# Varying a nanobody against a Hymenobacter sorting domain protein

The nanobody covers a patch of strands and loops on a secretion system C-terminal sorting domain-containing protein from Hymenobacter. One loop presents a valine and an isoleucine, while the strands beside it carry leucines, a tyrosine and lysines.

Target sequence: MSIPAAIAQPATKPTAKTALEEKSLLVFPNPSTGIVHISISGAEGRKMELRILNVIGTVIYRESLTELNDRFTKTLDLSKFASGLYYVKLESDESSTMRKLVIR

Starting nanobody: EVQLVESGGGLVQPGGSLTLSCAASGFTISDYNMAWYRQAPGKKRELVAGVDDDGDTVYMDSVKGRFTISRDNAKNSVYLQMNSLRAEDTAVYYCAAGHLLRPGKIYWGQGTLVTVSS

Co-folded model of the target and the binder:
């Protein structure tokens, strides 16, 4: 019996990246003067809908995102919108994530 | 039937104070984001102050330090304390409610007029 003892084990333990997938959406700077950076991780290969909502739920920006990489950054110029409290929402068929954003 | 009913508007001198109230019926505000908007003649309706369901607030720059939004979920009401009023604060003030998880419906009140004038 040849035992090079290298048993290919399935990777069953979640990694630190798996824990970070629960925080897959980052929005900065916050507060922002209008230029906003949106960082998405752990969404590769999925179709996502990015929306920005005002405080009472009106959609002021919408974009369908496809072909997402392991880490994806999107920069938006929201300086034309009034200062205030906004929400950045990232959705797919399987998940929804939302972050508060203040534009001053 | 869902209603937001504002009250407390009136005529006030510059430097004066008013408290606006908004009573909600037909739904409970605890799951909603609440806001005060205002509209002066010839201008677009603008956000004055907002408070989300977590209690976080936001104010437009011109009212910071003068206006305070608060919510009382037990009384199903939201308030706007307006201090140091100025002529440019003259507007119809509207209460609004939105639910970010149930998009598509924003509830608006009928408005209450605030006039700041000598």
């Amino acid at each position: 019996m040849s035992i090079p003892a290298a048993i290919a084990q399935p990777a069953t333990k979640p990694t630190a990246k798996t824990a970070l997938e629960e925080k897959s959406l980052l929005v900065f700077p916050n507060p922002s003067t209008g230029i906003v950076h949106i960082s998405i991780s752990g969404a590769e290969g999925r179709k996502m809908e990015l929306r920005i909502l005002n405080v009472i739920g009106t959609v002021i920006y919408r974009e369908s995102l496809t072909e997402l990489n392991d880490r994806f950054t999107k920069t938006l110029d929201l300086s034309k919108f009034a200062s205030g409290l906004y929400y950045v929402k990232l959705e797919s068929d399987e998940s929804s994530t939302m972050r508060k954003l203040v534009i001053r | 039937e869902v209603q937001l009913v504002e009250s407390g508007g009136g005529l006030v001198q510059p430097g004066g104070s008013l408290t606006l109230s908004c009573a909600a019926s037909g739904f409970t505000i605890s799951d909603y984001n609440m806001a005060w908007y205002r509209q002066a003649p010839g201008k677009k309706r603008e956000l004055v102050a907002g408070v989300d369901d977590d209690g976080d607030t936001v104010y437009m720059d011109s009212v910071k330090g003068r206006f305070t939004i608060s919510r009382d979920n037990a009384k199903n009401s939201v308030y706007l304390q307006m201090n140091s009023l100025r002529a440019e604060d003259t507007a119809v003030y509207y209460c609004a409610a939105g639910h970010l998880l149930r998009p598509g419906k924003i509830y608006w009140g009928q408005g209450t007029l605030v006039t700041v004038s000598s």

All structures and changes in binding here come from computation, not experiment. Residues are numbered sequentially along each chain, without an antibody numbering scheme.

At the start, binder N33 and L47 lie against target V55, and binder Y37, A96, I106 and W108 surround target I56. Three aspartates in the binder's CDR2 loop pair with target K100. Each step mutates the baseline, meaning the best binder so far, and is compared with it.

## Step 1: G98D

What happens when a glycine in CDR3 becomes aspartate?

Prediction: G98D is predicted to weaken binding greatly. The glycine only grazes target I56, and the variant cannot be placed on the target with confidence. There may be too little room for a side chain beside this hydrophobic residue, especially a charged one. The baseline stands.

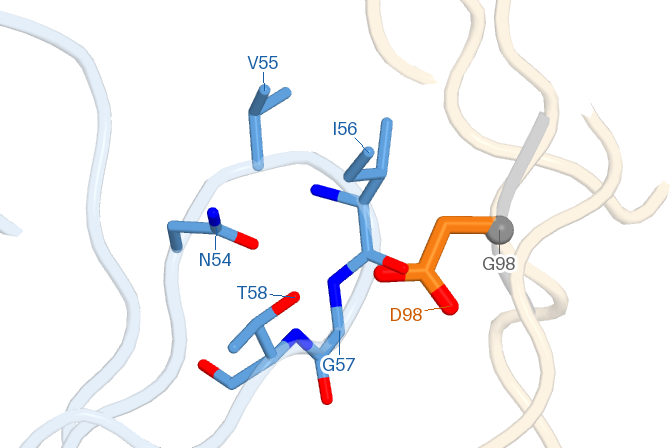
G98D laid onto the baseline's pose, with the old residue in gray, the new side chain in orange and target N54 through T58 in blue. The close-ups each come from a single predicted structure, whose polar contacts are dashed; the description keeps to bonds found in a majority of the models.

## Step 2: A96Y

How does tyrosine compare with alanine at the base of CDR3?

Prediction: A96Y scores far below the baseline. Alanine sits against target I56, whereas the tyrosine variant has no reliable pose. The ring probably takes up space that the target's isoleucine needs, and alanine stays.

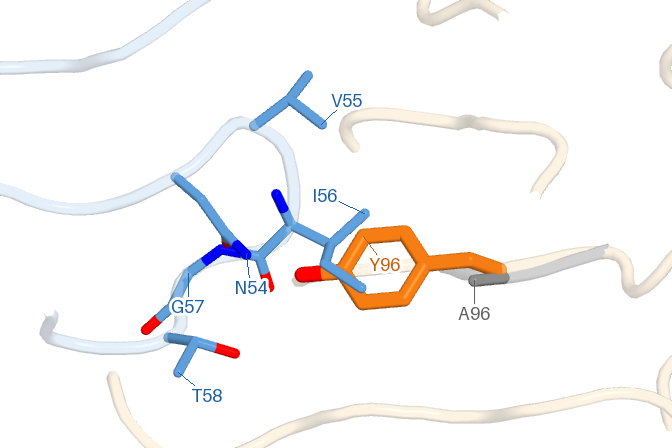
A96Y overlaid on the baseline's pose, beside target N54 through T58.

## Step 3: N33F

What follows from replacing a CDR1 asparagine with phenylalanine?

Prediction: With N33F, predicted binding is much weaker. Asparagine rests on target V55 and hydrogen bonds to its backbone and to target Y87. Phenylalanine's bulkier side chain can make neither bond, which may be why no dependable pose emerges. The mutation is dropped.

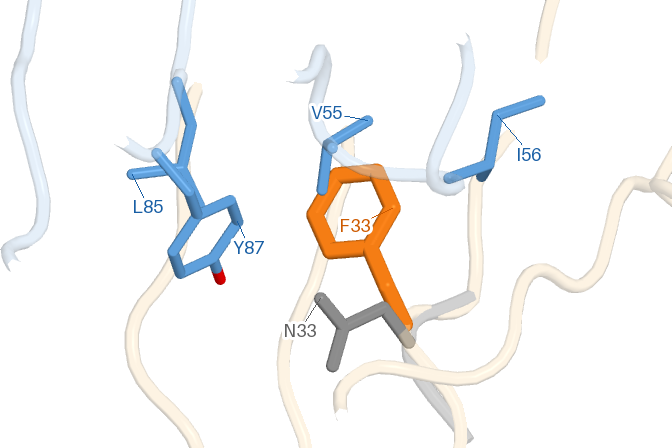
N33F overlaid on the baseline's pose, with target V55, I56, L85 and Y87.

## Step 4: G104N

What does asparagine do in place of another CDR3 glycine?

Prediction: G104N is predicted to strengthen binding. Glycine has no lasting contact with the target. Asparagine leans on target V59 and hydrogen bonds to its backbone, while its own backbone bonds to that of target G57. A small amide seems well suited to this accessible stretch of main chain. G104N joins the baseline.

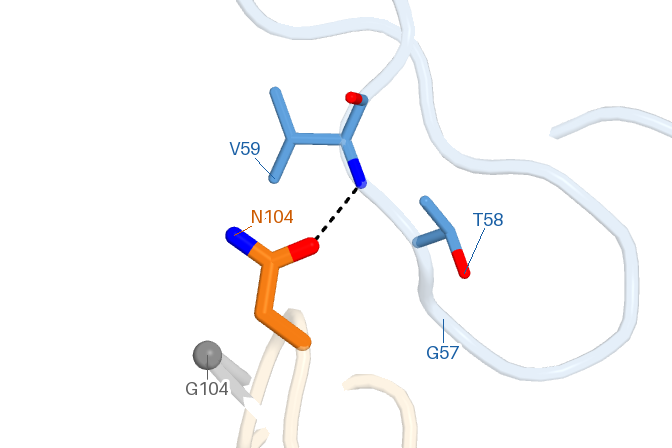
G104N with target G57, T58 and V59.

## Step 5: D52S+I106Y

How does a serine in CDR2 fare together with a tyrosine in CDR3?

Prediction: D52S+I106Y scores far below the baseline. Binder D52 touches target L85, hydrogen bonds to target Y87 and forms a salt bridge with target K100; the shorter, neutral serine hardly reaches the latter two. At binder position 106, both side chains contact target I56. The lost polar bonds are a plausible cause, but this step cannot separate the mutations. Neither is kept.

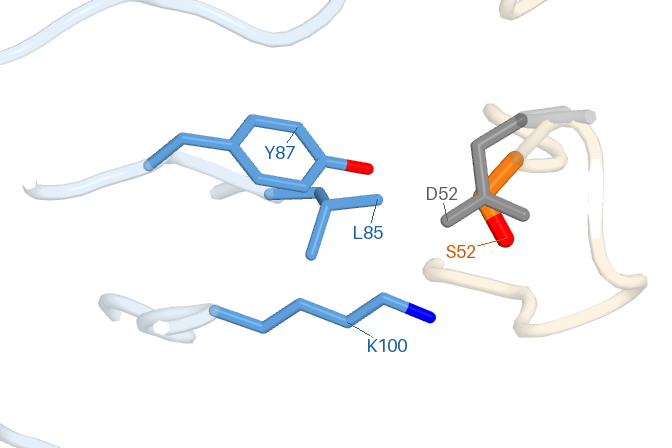
D52S with target L85, Y87 and K100.

## Step 6: V58Y+G98W

What is the effect of adding aromatic rings to both CDR2 and CDR3?

Prediction: V58Y+G98W is predicted to weaken binding sharply. In the baseline, binder V58 lies on target G84 and L85, and binder G98 skims target I56. The variant's placement is too uncertain to interpret. Crowding by tryptophan would fit step 1, though either ring could be responsible. The baseline is unchanged.

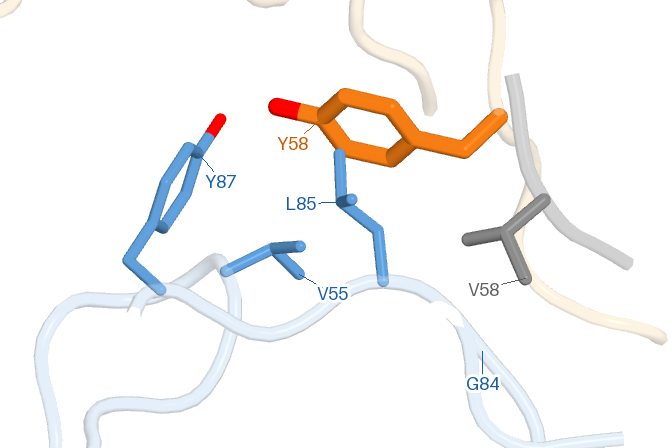
V58Y with target V55, G84, L85 and Y87.

## Step 7: V58D+L101S

What if a CDR2 valine becomes aspartate and a CDR3 leucine becomes serine?

Prediction: V58D+L101S scores above the baseline. Aspartate preserves valine's contacts with target G84 and L85 and adds a hydrogen bond to the latter's backbone, something valine's side chain cannot do. Binder residue 101 only brushes target K89, before and after. The new bond may explain the gain, but neither mutation is tested alone. Both are carried forward with G104N.

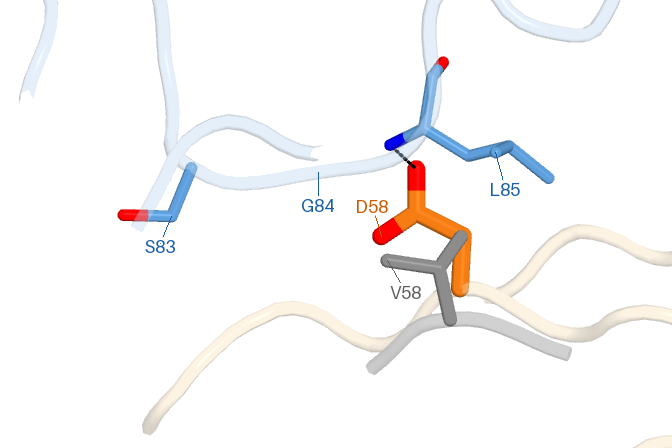
V58D with target S83, G84 and L85.

## Step 8: G50R

How does the design respond to arginine in place of a CDR2 glycine?

Prediction: Predicted binding is far weaker with G50R. Glycine makes only glancing contact with target V55, and the variant finds no convincing pose. A long, positive side chain may be a poor match for this hydrophobic spot. Glycine remains.

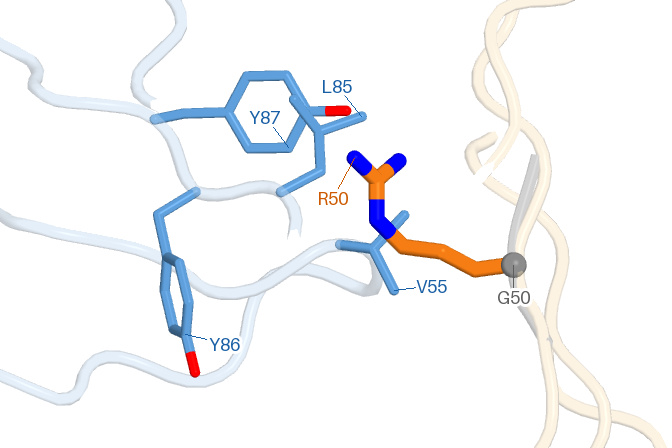
G50R overlaid on the baseline's pose, with target V55, L85, Y86 and Y87.

## Step 9: D56N

What happens when a CDR2 aspartate is exchanged for its amide?

Prediction: D56N scores below the baseline. Aspartate forms a salt bridge with target K100, while asparagine has only faint contact with target L85 and K100. Since the two are similar in size, the negative charge is probably what matters. Aspartate is retained.

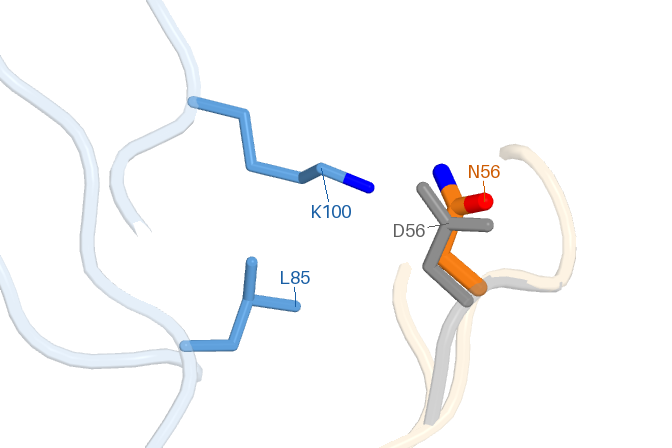
D56N with target L85 and K100.

## Step 10: G50Y

What does tyrosine do at binder position 50?

Prediction: G50Y scores about level with the baseline. Where glycine scarcely meets target V55, tyrosine presses on target V55 and L85, and the pose shifts. Binder Y37 moves from target I56 to A82, and binder K44 gains contact with target S83 and a hydrogen bond to the backbone of target S79. Meanwhile, binder D52 loses its bonds to target Y87 and K100.

Gains and losses appear to cancel, so bulk alone is unlikely to explain the arginine result. The baseline keeps glycine.

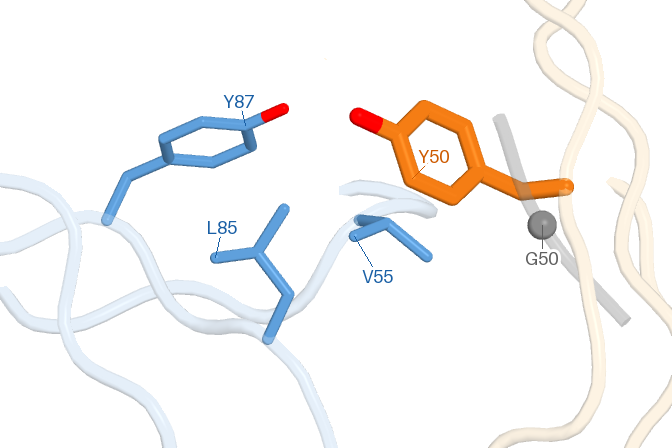
G50Y with target V55, L85 and Y87.

## Step 11: I106Y

How does the CDR3 tyrosine from step 5 behave alone?

Prediction: I106Y is predicted to weaken binding. Isoleucine rests against target I56, but tyrosine here lies on target T58, and binder N104 loses its packing against target V59. The drop is smaller than in step 5, suggesting that D52S contributes there, although the baselines differ. Isoleucine stays.

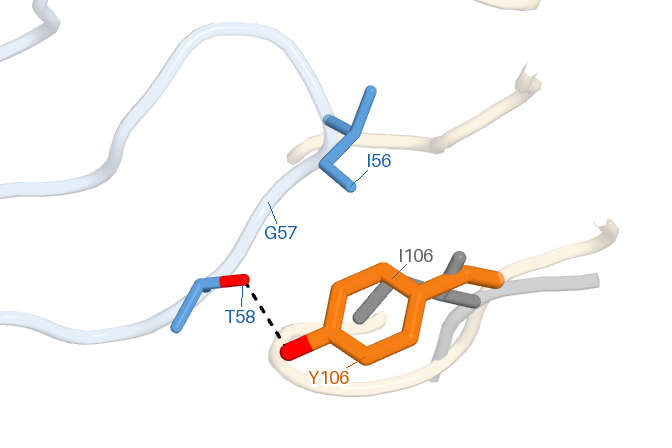
I106Y with target I56, G57 and T58.

## Step 12: P103E+I106L

What comes of changing proline to glutamate and isoleucine to leucine in CDR3?

Prediction: For P103E+I106L, predicted binding is weaker. Proline lies against target L53 and V59. Glutamate keeps those contacts and forms salt bridges with target R51 and K89, but also approaches the negative target E91. Leucine, like isoleucine, contacts target I56.

Charge repulsion, loss of proline's rigidity or leucine's different shape could each offset the new bridges, and the contacts do not settle which. The pair is set aside.

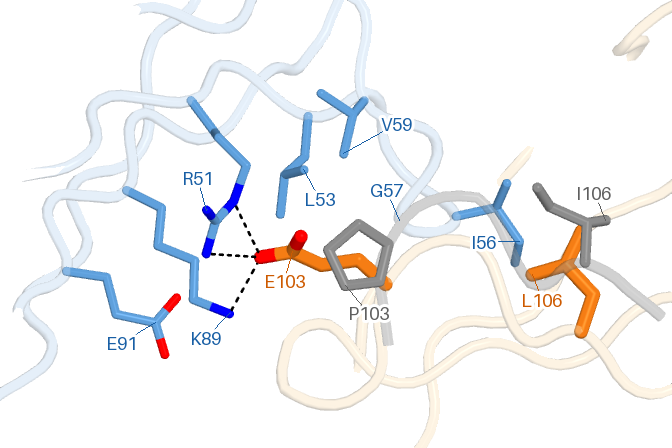
P103E+I106L with target R51, L53, I56, V59, K89 and E91.

## Step 13: G98D

How does aspartate at binder position 98 fare on the current baseline?

Prediction: G98D again scores far below the baseline. Glycine's light touch on target I56 gives way to a complex with no trustworthy arrangement. The mutations adopted since step 1 evidently do not compensate, and glycine is kept.

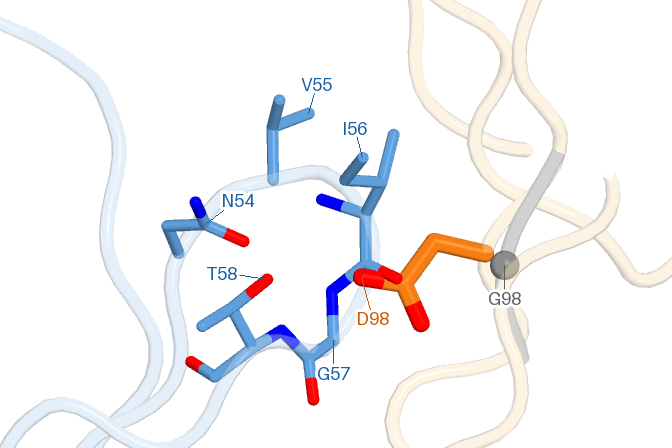
G98D overlaid on the current baseline's pose, near target N54 through T58.

## Step 14: G98K

What about lysine at the same position?

Prediction: G98K is predicted to weaken binding severely. Lysine makes fuller contact with target I56 than glycine does. However, binder L100 loses contact with target L53, and binder N104 loses its hydrogen bonds to target G57 and V59. Both charges fare badly here, suggesting that a side chain crowds the site and displaces CDR3. The baseline holds.

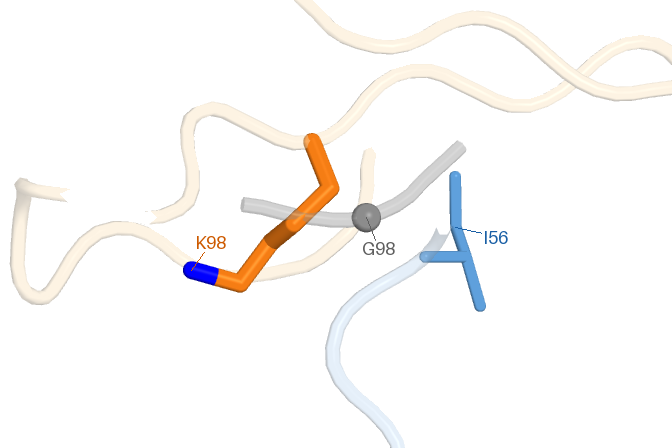
G98K with target I56.

## Step 15: A35I

What changes when a CDR1 alanine becomes isoleucine?

Prediction: A35I scores below the baseline. Alanine contacts target I56, and isoleucine reaches target V55 as well. Yet binder Y37 parts from target I56, binder L47 parts from target V55, and binder N104 loses its backbone bond to target G57. The larger side chain seems to push its neighbours away from the target loop, and it is not adopted.

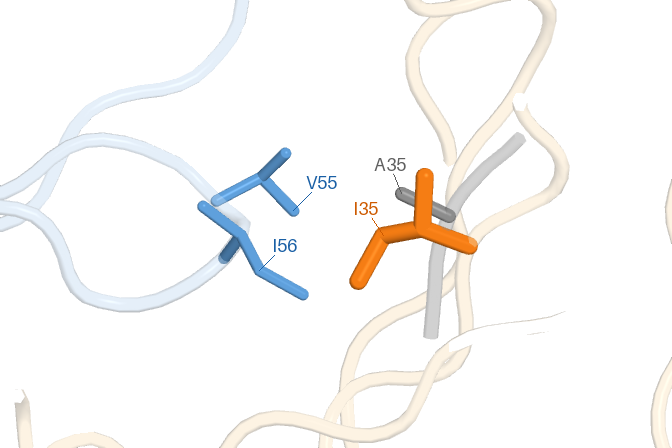
A35I with target V55 and I56.

## Step 16: D53I

What results from turning a CDR2 aspartate into isoleucine?

Prediction: With D53I, predicted binding is stronger. Neither side chain makes a consistent contact with the target, so the contacts do not explain the gain. D53I enters the baseline.

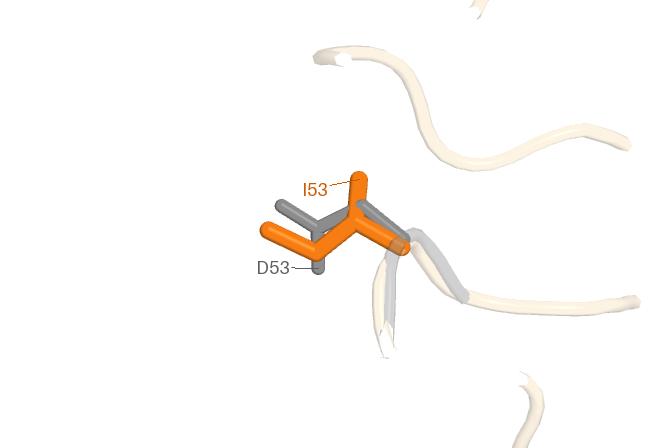
D53I, with no target residue near enough to be drawn.

## The design with D53I+V58D+L101S+G104N

The best design of the series carries these four mutations. It scores far above the starting nanobody, and its interface is modelled with confidence.

Final sequence: EVQLVESGGGLVQPGGSLTLSCAASGFTISDYNMAWYRQAPGKKRELVAGVDIDGDTDYMDSVKGRFTISRDNAKNSVYLQMNSLRAEDTAVYYCAAGHLSRPNKIYWGQGTLVTVSS

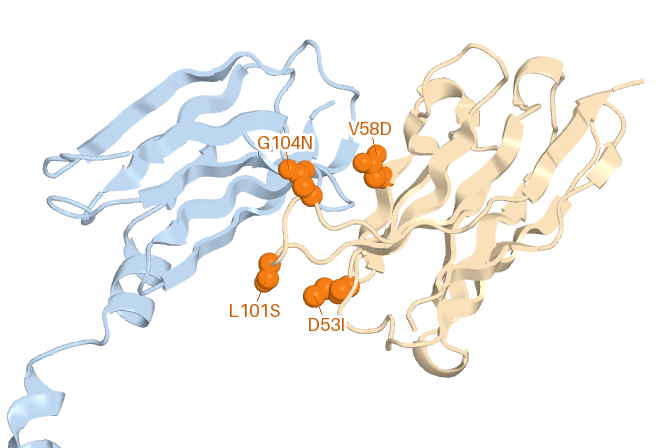
The whole final complex, with the target in pale blue, the binder in pale orange and side chains that differ from the start as orange spheres.

## What this target wants from a binder

The predictions favor a close hydrophobic fit around target V55 and I56, supplied by binder A35, Y37, L47, A96 and I106. Small residues are preferred at binder positions 35 and 96, and glycine at 98. Nearby, binder L100 covers target L53, Y87 and M98, and binder P103 covers target L53 and V59.

Around this core, they favor short polar side chains that bond to the target's backbone: binder N33 to target V55, binder N104 to target V59 and, with less certain benefit, binder D58 to target L85. Target K100 is best met by negative charge, from binder D52, D54 and D56.

The models argue against added bulk at binder positions 33, 35, 96, 98 and 106, arginine at 50, and removing the charges that face target K100. They also suggest judging a new contact by what it displaces, since a side chain can touch more of the target and still leave predicted binding weaker.